The target was an SCP2 domain-containing protein from Nitrospirota, possibly one domain of a longer chain.

Target sequence: MKPTTIGEFFQSLPASLDRDAAEDVTVVYQFDLSGTQGGQYSVQVKDGACTVQAGAHADPQVTISMAGDDCLKLLNGKLNVPASVMTGRLRVSGDMGLAMQLKSLFPTLGA

Its site was largely helical and nonpolar, comprising Val81, Pro82, Ala83, Val85, Met86, Thr87, Met96, Gly97, Met100 and Lys103 in helices, Arg91 and Val92 in a strand, and Asn80 and Leu90 in loops. The binder was a nanobody, numbered sequentially rather than by an antibody scheme.

Starting design: QVQLQESGGGLVQAGGSLRLSCAASGNISSIYIMGWYRQAPGKEREFVAAIARDGGSYYADSVKGRFTISRDNAKNTVYLQMNSLKPEDTAVYYCASQQLEYWGQGTQVTVSS

Predicted complex (target, then binder):
């Protein structure tokens, strides 16, 4: 998936959920994106389904913060995740293990 | 609380090799990314390399092709193999965890001409 805007990415995200990986998973991810491609989005995985809403969720398990343009680079495979997390360019608040699980839940990320 | 302990530094001639180790201990279950920074006298600290738990790695341009980062998850240890060393690589090398939350004490690497 090669989105050109953050809106396109989040609109398409529910269709990319790996239902087997999502079995018995309940998690809310909050994305707080800044800058030109900024915005707030919550991604809820529950009962083998994914829903995405604009705005802030009241109780996310994981919050991912970064510049929106950087998020697009990451999604297009042009941003190195280990370096970004090491340097704080991609910030994770909450459960890092659940943050790492995103790729299992959405295997097309960064492809 | 997490402790990071570097080892393997020393004096080596240009063109030589050293292998640095960083052992992590304590409450390490939340640490997924580890890496190396270095600081030469009078210079700012600079990123060298990082590695994720799954093996994904990244290198600063100044060390690509000469340095290799690797990880032994069973030992909670990260390694930096430094080959073809240059005097410009002289620095204190620090092990660090993701988001720079934890740091080691540093190990001196000195490359003589």

All structures and binding effects described here were predicted, and none was measured. Each candidate carried one mutation and was compared with the template, the best design up to that point.

The first candidate changed glycine 35 to leucine in the binder's CDR1, where the glycine grazed the target's Met86. Per the model, this mutation probably lowered affinity. No reliable pose emerged, suggesting that leucine filled space needed by the methionine.

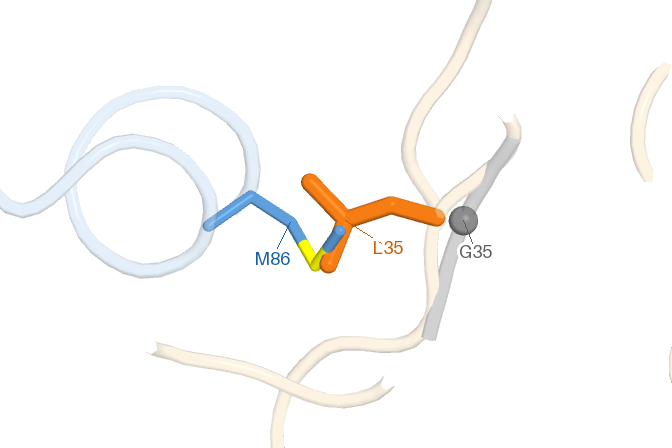
Glycine 35 to leucine is overlaid on the template's pose near Met86, with the old residue gray, the new one orange and target residues blue. In every panel, a dashed line is a polar contact in that particular model; the text counts only contacts that most of the models share.

Also in CDR1, tyrosine 32 to glycine removed a ring that rested on the target's Met96 and Gly97. Predicted binding after this mutation was weaker. The complex could not be modelled with confidence, perhaps because nothing remained to cover that patch.

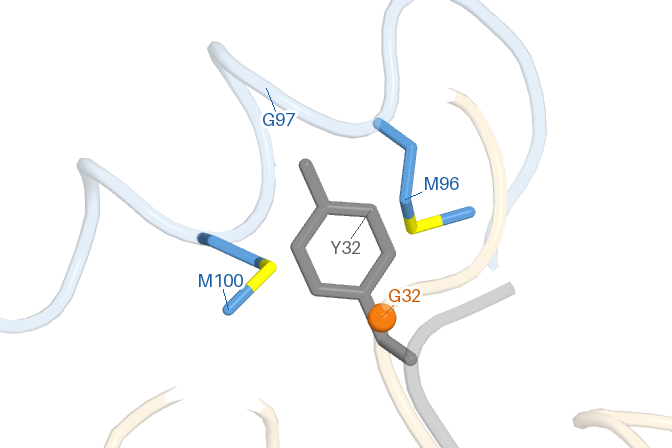
Tyrosine 32 to glycine is shown with the target's Met96, Gly97 and Met100.

Tyrosine 32 to arginine exchanged the same ring for a long, positive side chain. For the binder carrying it, the modelled association was disfavored relative to the template. The pose was again uncertain, and a charge may have been ill suited to this nonpolar surface.

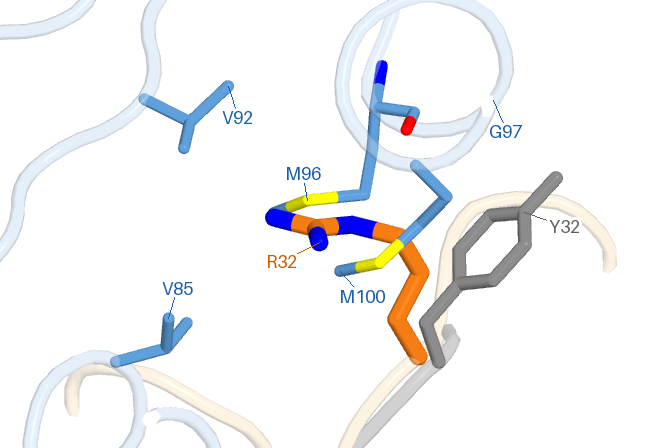
Tyrosine 32 to arginine is overlaid on the template's pose near the target's Val85, Val92, Met96, Gly97 and Met100.

Tyrosine 32 to glutamine offered Met96 and Gly97 a neutral amide. According to the model, affinity probably changed little, and the tyrosine was retained. Gln32 kept both contacts and reached the target's Met100, as did the binder's Ile33. A long, uncharged side chain with a polar tip apparently could substitute for the ring.

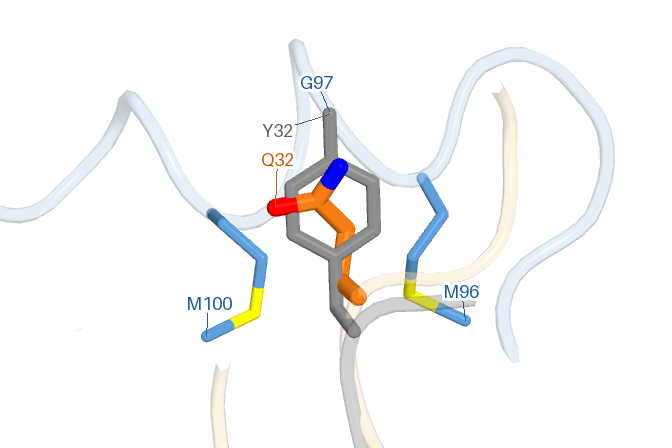
Tyrosine 32 to glutamine is shown with the target's Met96, Gly97 and Met100.

In CDR2, glycine 56 to tryptophan placed a large ring at a position with no steady target contact. Binding was predicted to be stronger, and this candidate became the template. Trp56 lay against the target's Val81, Pro82 and Lys103, while the binder's Ile33 gained the target's Met100. The indole probably buried unused nonpolar surface, including the hydrocarbon stem of the lysine.

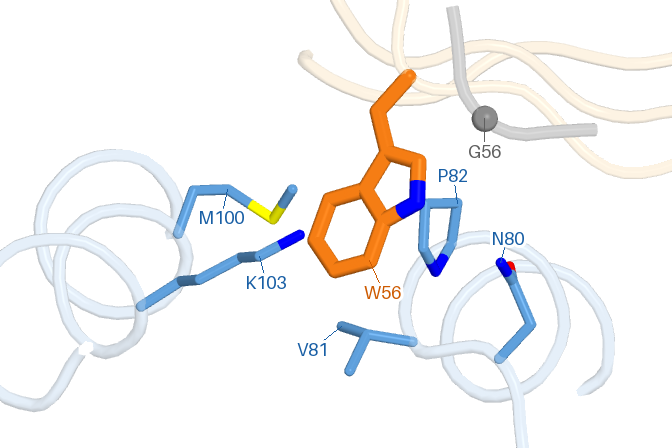
Glycine 56 to tryptophan is shown with the target's Asn80, Val81, Pro82, Met100 and Lys103.

Tyrosine 58 to tryptophan enlarged a CDR2 ring that lay on the target's Asn80 and Ala83. The computed association was favored over that of the template, so the mutation was carried forward with Trp56. Trp58 kept the same partners, but the binder's framework Phe47 gained contact with the target's Ala83 and Thr87, and its Ser57 formed a backbone hydrogen bond to Asn80. The broader ring may have seated this face more closely.

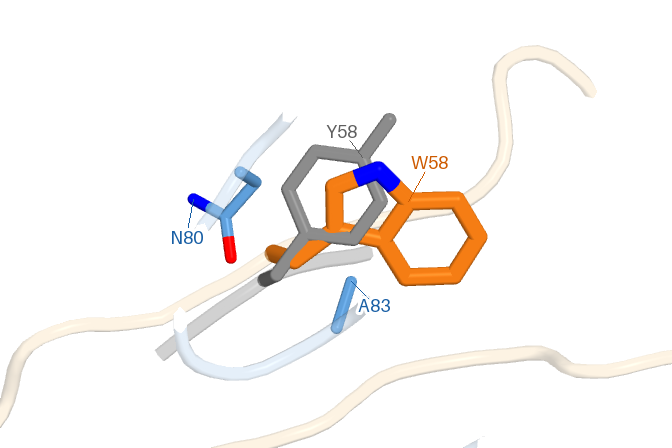
Tyrosine 58 to tryptophan is shown with the target's Asn80 and Ala83.

Serine 57 to alanine removed the hydroxyl from the residue making that hydrogen bond. Per the model, affinity probably fell sharply. Ala57 made no steady contact, Phe47 left the target's Ala83 and Met86, and Ile33 left its Met100. Because alanine has the same backbone, the effect was presumably indirect, with the hydroxyl having helped to shape CDR2.

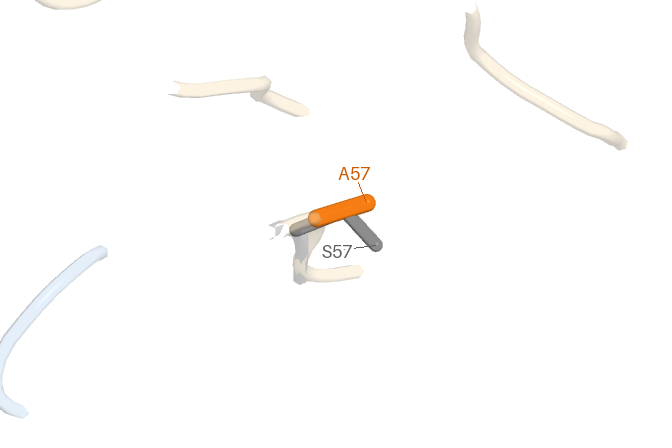
Serine 57 to alanine is shown with the template overlaid on the new pose and no target residue close enough to draw.

Glycine 35 to valine set a short, branched side chain at the CDR1 position bordering the target's Met86. Predicted binding was much weaker. As with leucine, no dependable pose was found, consistent with there being little room for a side chain.

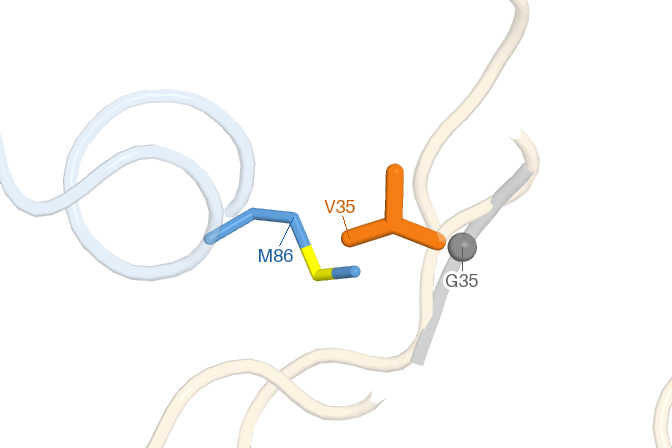
Glycine 35 to valine is overlaid on the template's pose near the target's Met86.

Tyrosine 32 to leucine replaced a ring that by now covered the target's Met96, Gly97 and Met100. The modelled association was strongly disfavored relative to the template. Leu32 kept both methionines but traded Gly97 for Val92. Elsewhere, the binder's Gln98 moved from Met96 to Val85, and the hydrogen bond to Asn80 disappeared. Leucine seemed to shift the interface, so nonpolar character alone was evidently insufficient.

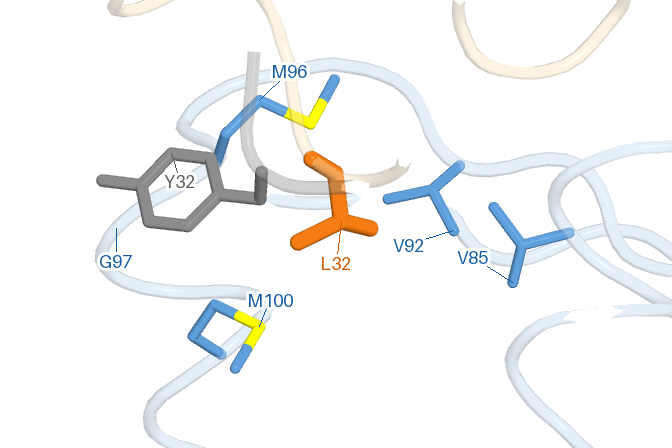
Tyrosine 32 to leucine is shown with the target's Val85, Val92, Met96, Gly97 and Met100.

Tyrosine 32 to valine put a shorter side chain over the same three residues. In the model, this probably lowered affinity greatly. Val32 reached only Met96, and new contacts from the binder's Trp56 and Leu100 apparently did not compensate. Valine was likely too short to span the patch.

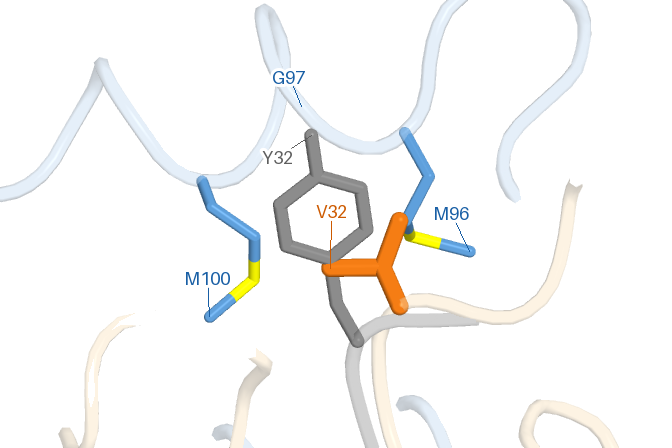
Tyrosine 32 to valine is shown with the target's Met96, Gly97 and Met100.

Methionine 34 to leucine altered a CDR1 residue that only brushed the target's Met86. Binding was expected to be far weaker afterward. Leu34 brushed Met86 too, yet the binder lost its contacts from Phe47 to Thr87, Trp56 to Val81 and Ser57 to Asn80. The local contact did not explain this, but the position usually faces the nanobody core, where branching could have disturbed loop support.

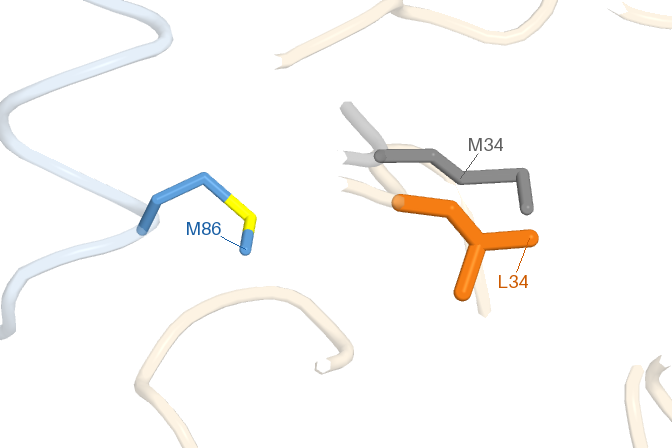
Methionine 34 to leucine is shown with the target's Met86.

Isoleucine 33 to tyrosine changed a CDR1 residue nestled among the target's Pro82, Val85, Met86 and Met100. For this binder, the computed association was heavily disfavored relative to the template. It had no trustworthy pose, probably because the ring exceeded the space available.

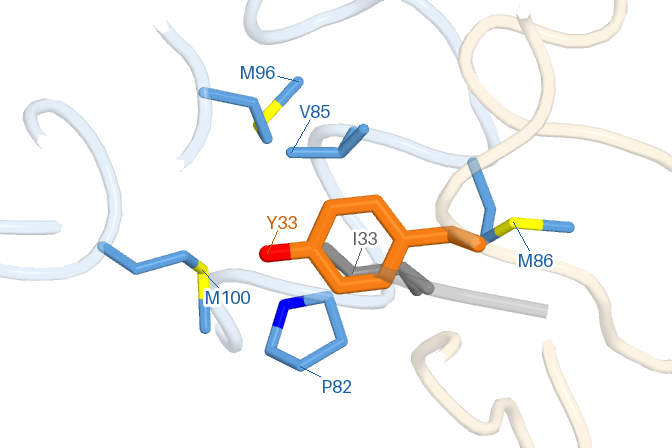
Isoleucine 33 to tyrosine is shown with the target's Pro82, Val85, Met86, Met96 and Met100.

Isoleucine 33 to phenylalanine presented the same four residues with a ring lacking the hydroxyl. Per the model, affinity probably dropped steeply. The pose was again unresolved, pointing to bulk or shape rather than polarity as the difficulty.

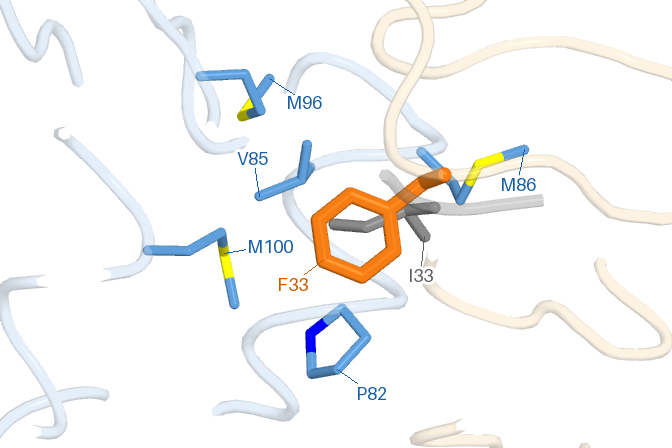
Isoleucine 33 to phenylalanine is shown with the target's Pro82, Val85, Met86, Met96 and Met100.

Isoleucine 33 to valine shortened the side chain in that cluster by one carbon. Predicted binding was much weaker. Val33 held Pro82, Val85 and Met86 but missed Met100, and the binder's Tyr32 slid from Met96 and Gly97 onto Val85. The extra carbon seemed necessary to bridge the two helical patches.

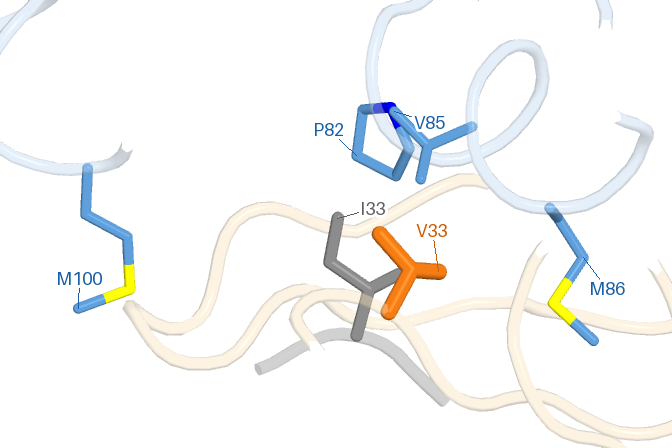
Isoleucine 33 to valine is shown with the target's Pro82, Val85, Met86 and Met100.

In CDR3, leucine 100 to glycine removed a side chain that scarcely met the target's Met86. The modelled association was favored over that of the template, and this candidate replaced it. Gly100 still skimmed Met86, while the binder's Ala50 lost contact with that residue. The contacts did not account for the gain, although glycine may have relieved crowding or loop strain.

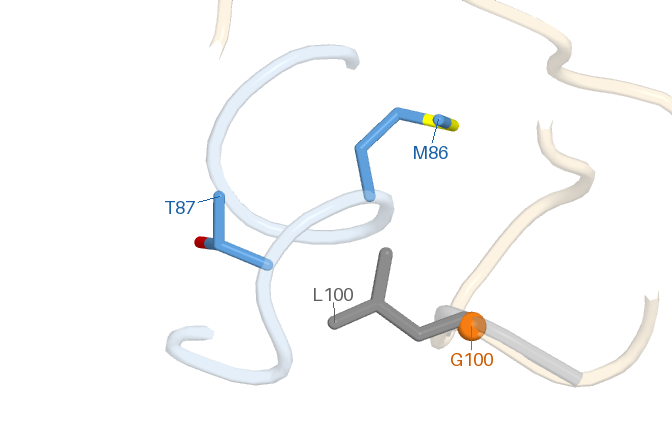
Leucine 100 to glycine is shown with the target's Met86 and Thr87.

Isoleucine 33 to tryptophan brought the largest side chain to the target's Pro82, Val85, Met86 and Met100. According to the model, affinity probably fell greatly. As with the other rings, no convincing pose appeared, again suggesting a space too tight for an aromatic group.

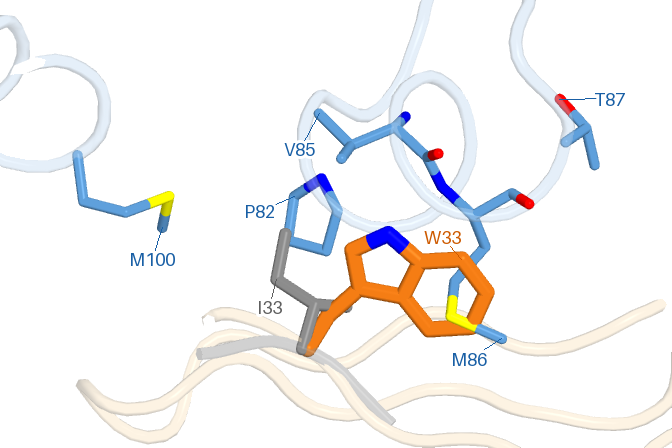
Isoleucine 33 to tryptophan is overlaid on the template's pose near the target's Pro82, Val85, Met86, Thr87 and Met100.

The best design thus combined glycine 56 to tryptophan, tyrosine 58 to tryptophan and leucine 100 to glycine. Its interface was modelled with confidence, and its predicted binding was far stronger than that of the starting design.

Final design: QVQLQESGGGLVQAGGSLRLSCAASGNISSIYIMGWYRQAPGKEREFVAAIARDGWSWYADSVKGRFTISRDNAKNTVYLQMNSLKPEDTAVYYCASQQGEYWGQGTQVTVSS

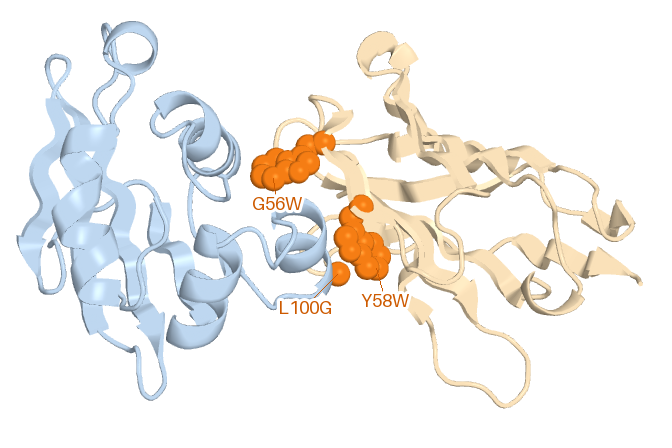
The final complex is shown with the target pale blue, the binder pale orange and the mutated side chains as orange spheres.

Overall, the predictions favored a binder that covered the target's nonpolar helices with closely fitted side chains. At the center, they called for isoleucine at binder position 33, against Pro82, Val85, Met86 and Met100. Position 32 suited tyrosine over Met96, Gly97 and Met100, with glutamine comparable in the starting design. Tryptophans were preferred at 56, over Val81, Pro82 and Lys103, and at 58, over Asn80 and Ala83, with Ser57 between them.

Several supporting contacts in the final model were never tested by mutation. The binder's Phe47 lay on Ala83, Met86 and Thr87, its Asp54 formed a salt bridge with Lys103, its Gln98 touched Met96, and its Gln99 hydrogen-bonded to the backbones of Val85 and Val92.

Near the target's Met86, the predictions favored glycine at binder positions 35 and 100. They argued against rings or valine at 33, leucine or valine at 35, leucine at 34, alanine at 57, and glycine, arginine, leucine or valine at 32.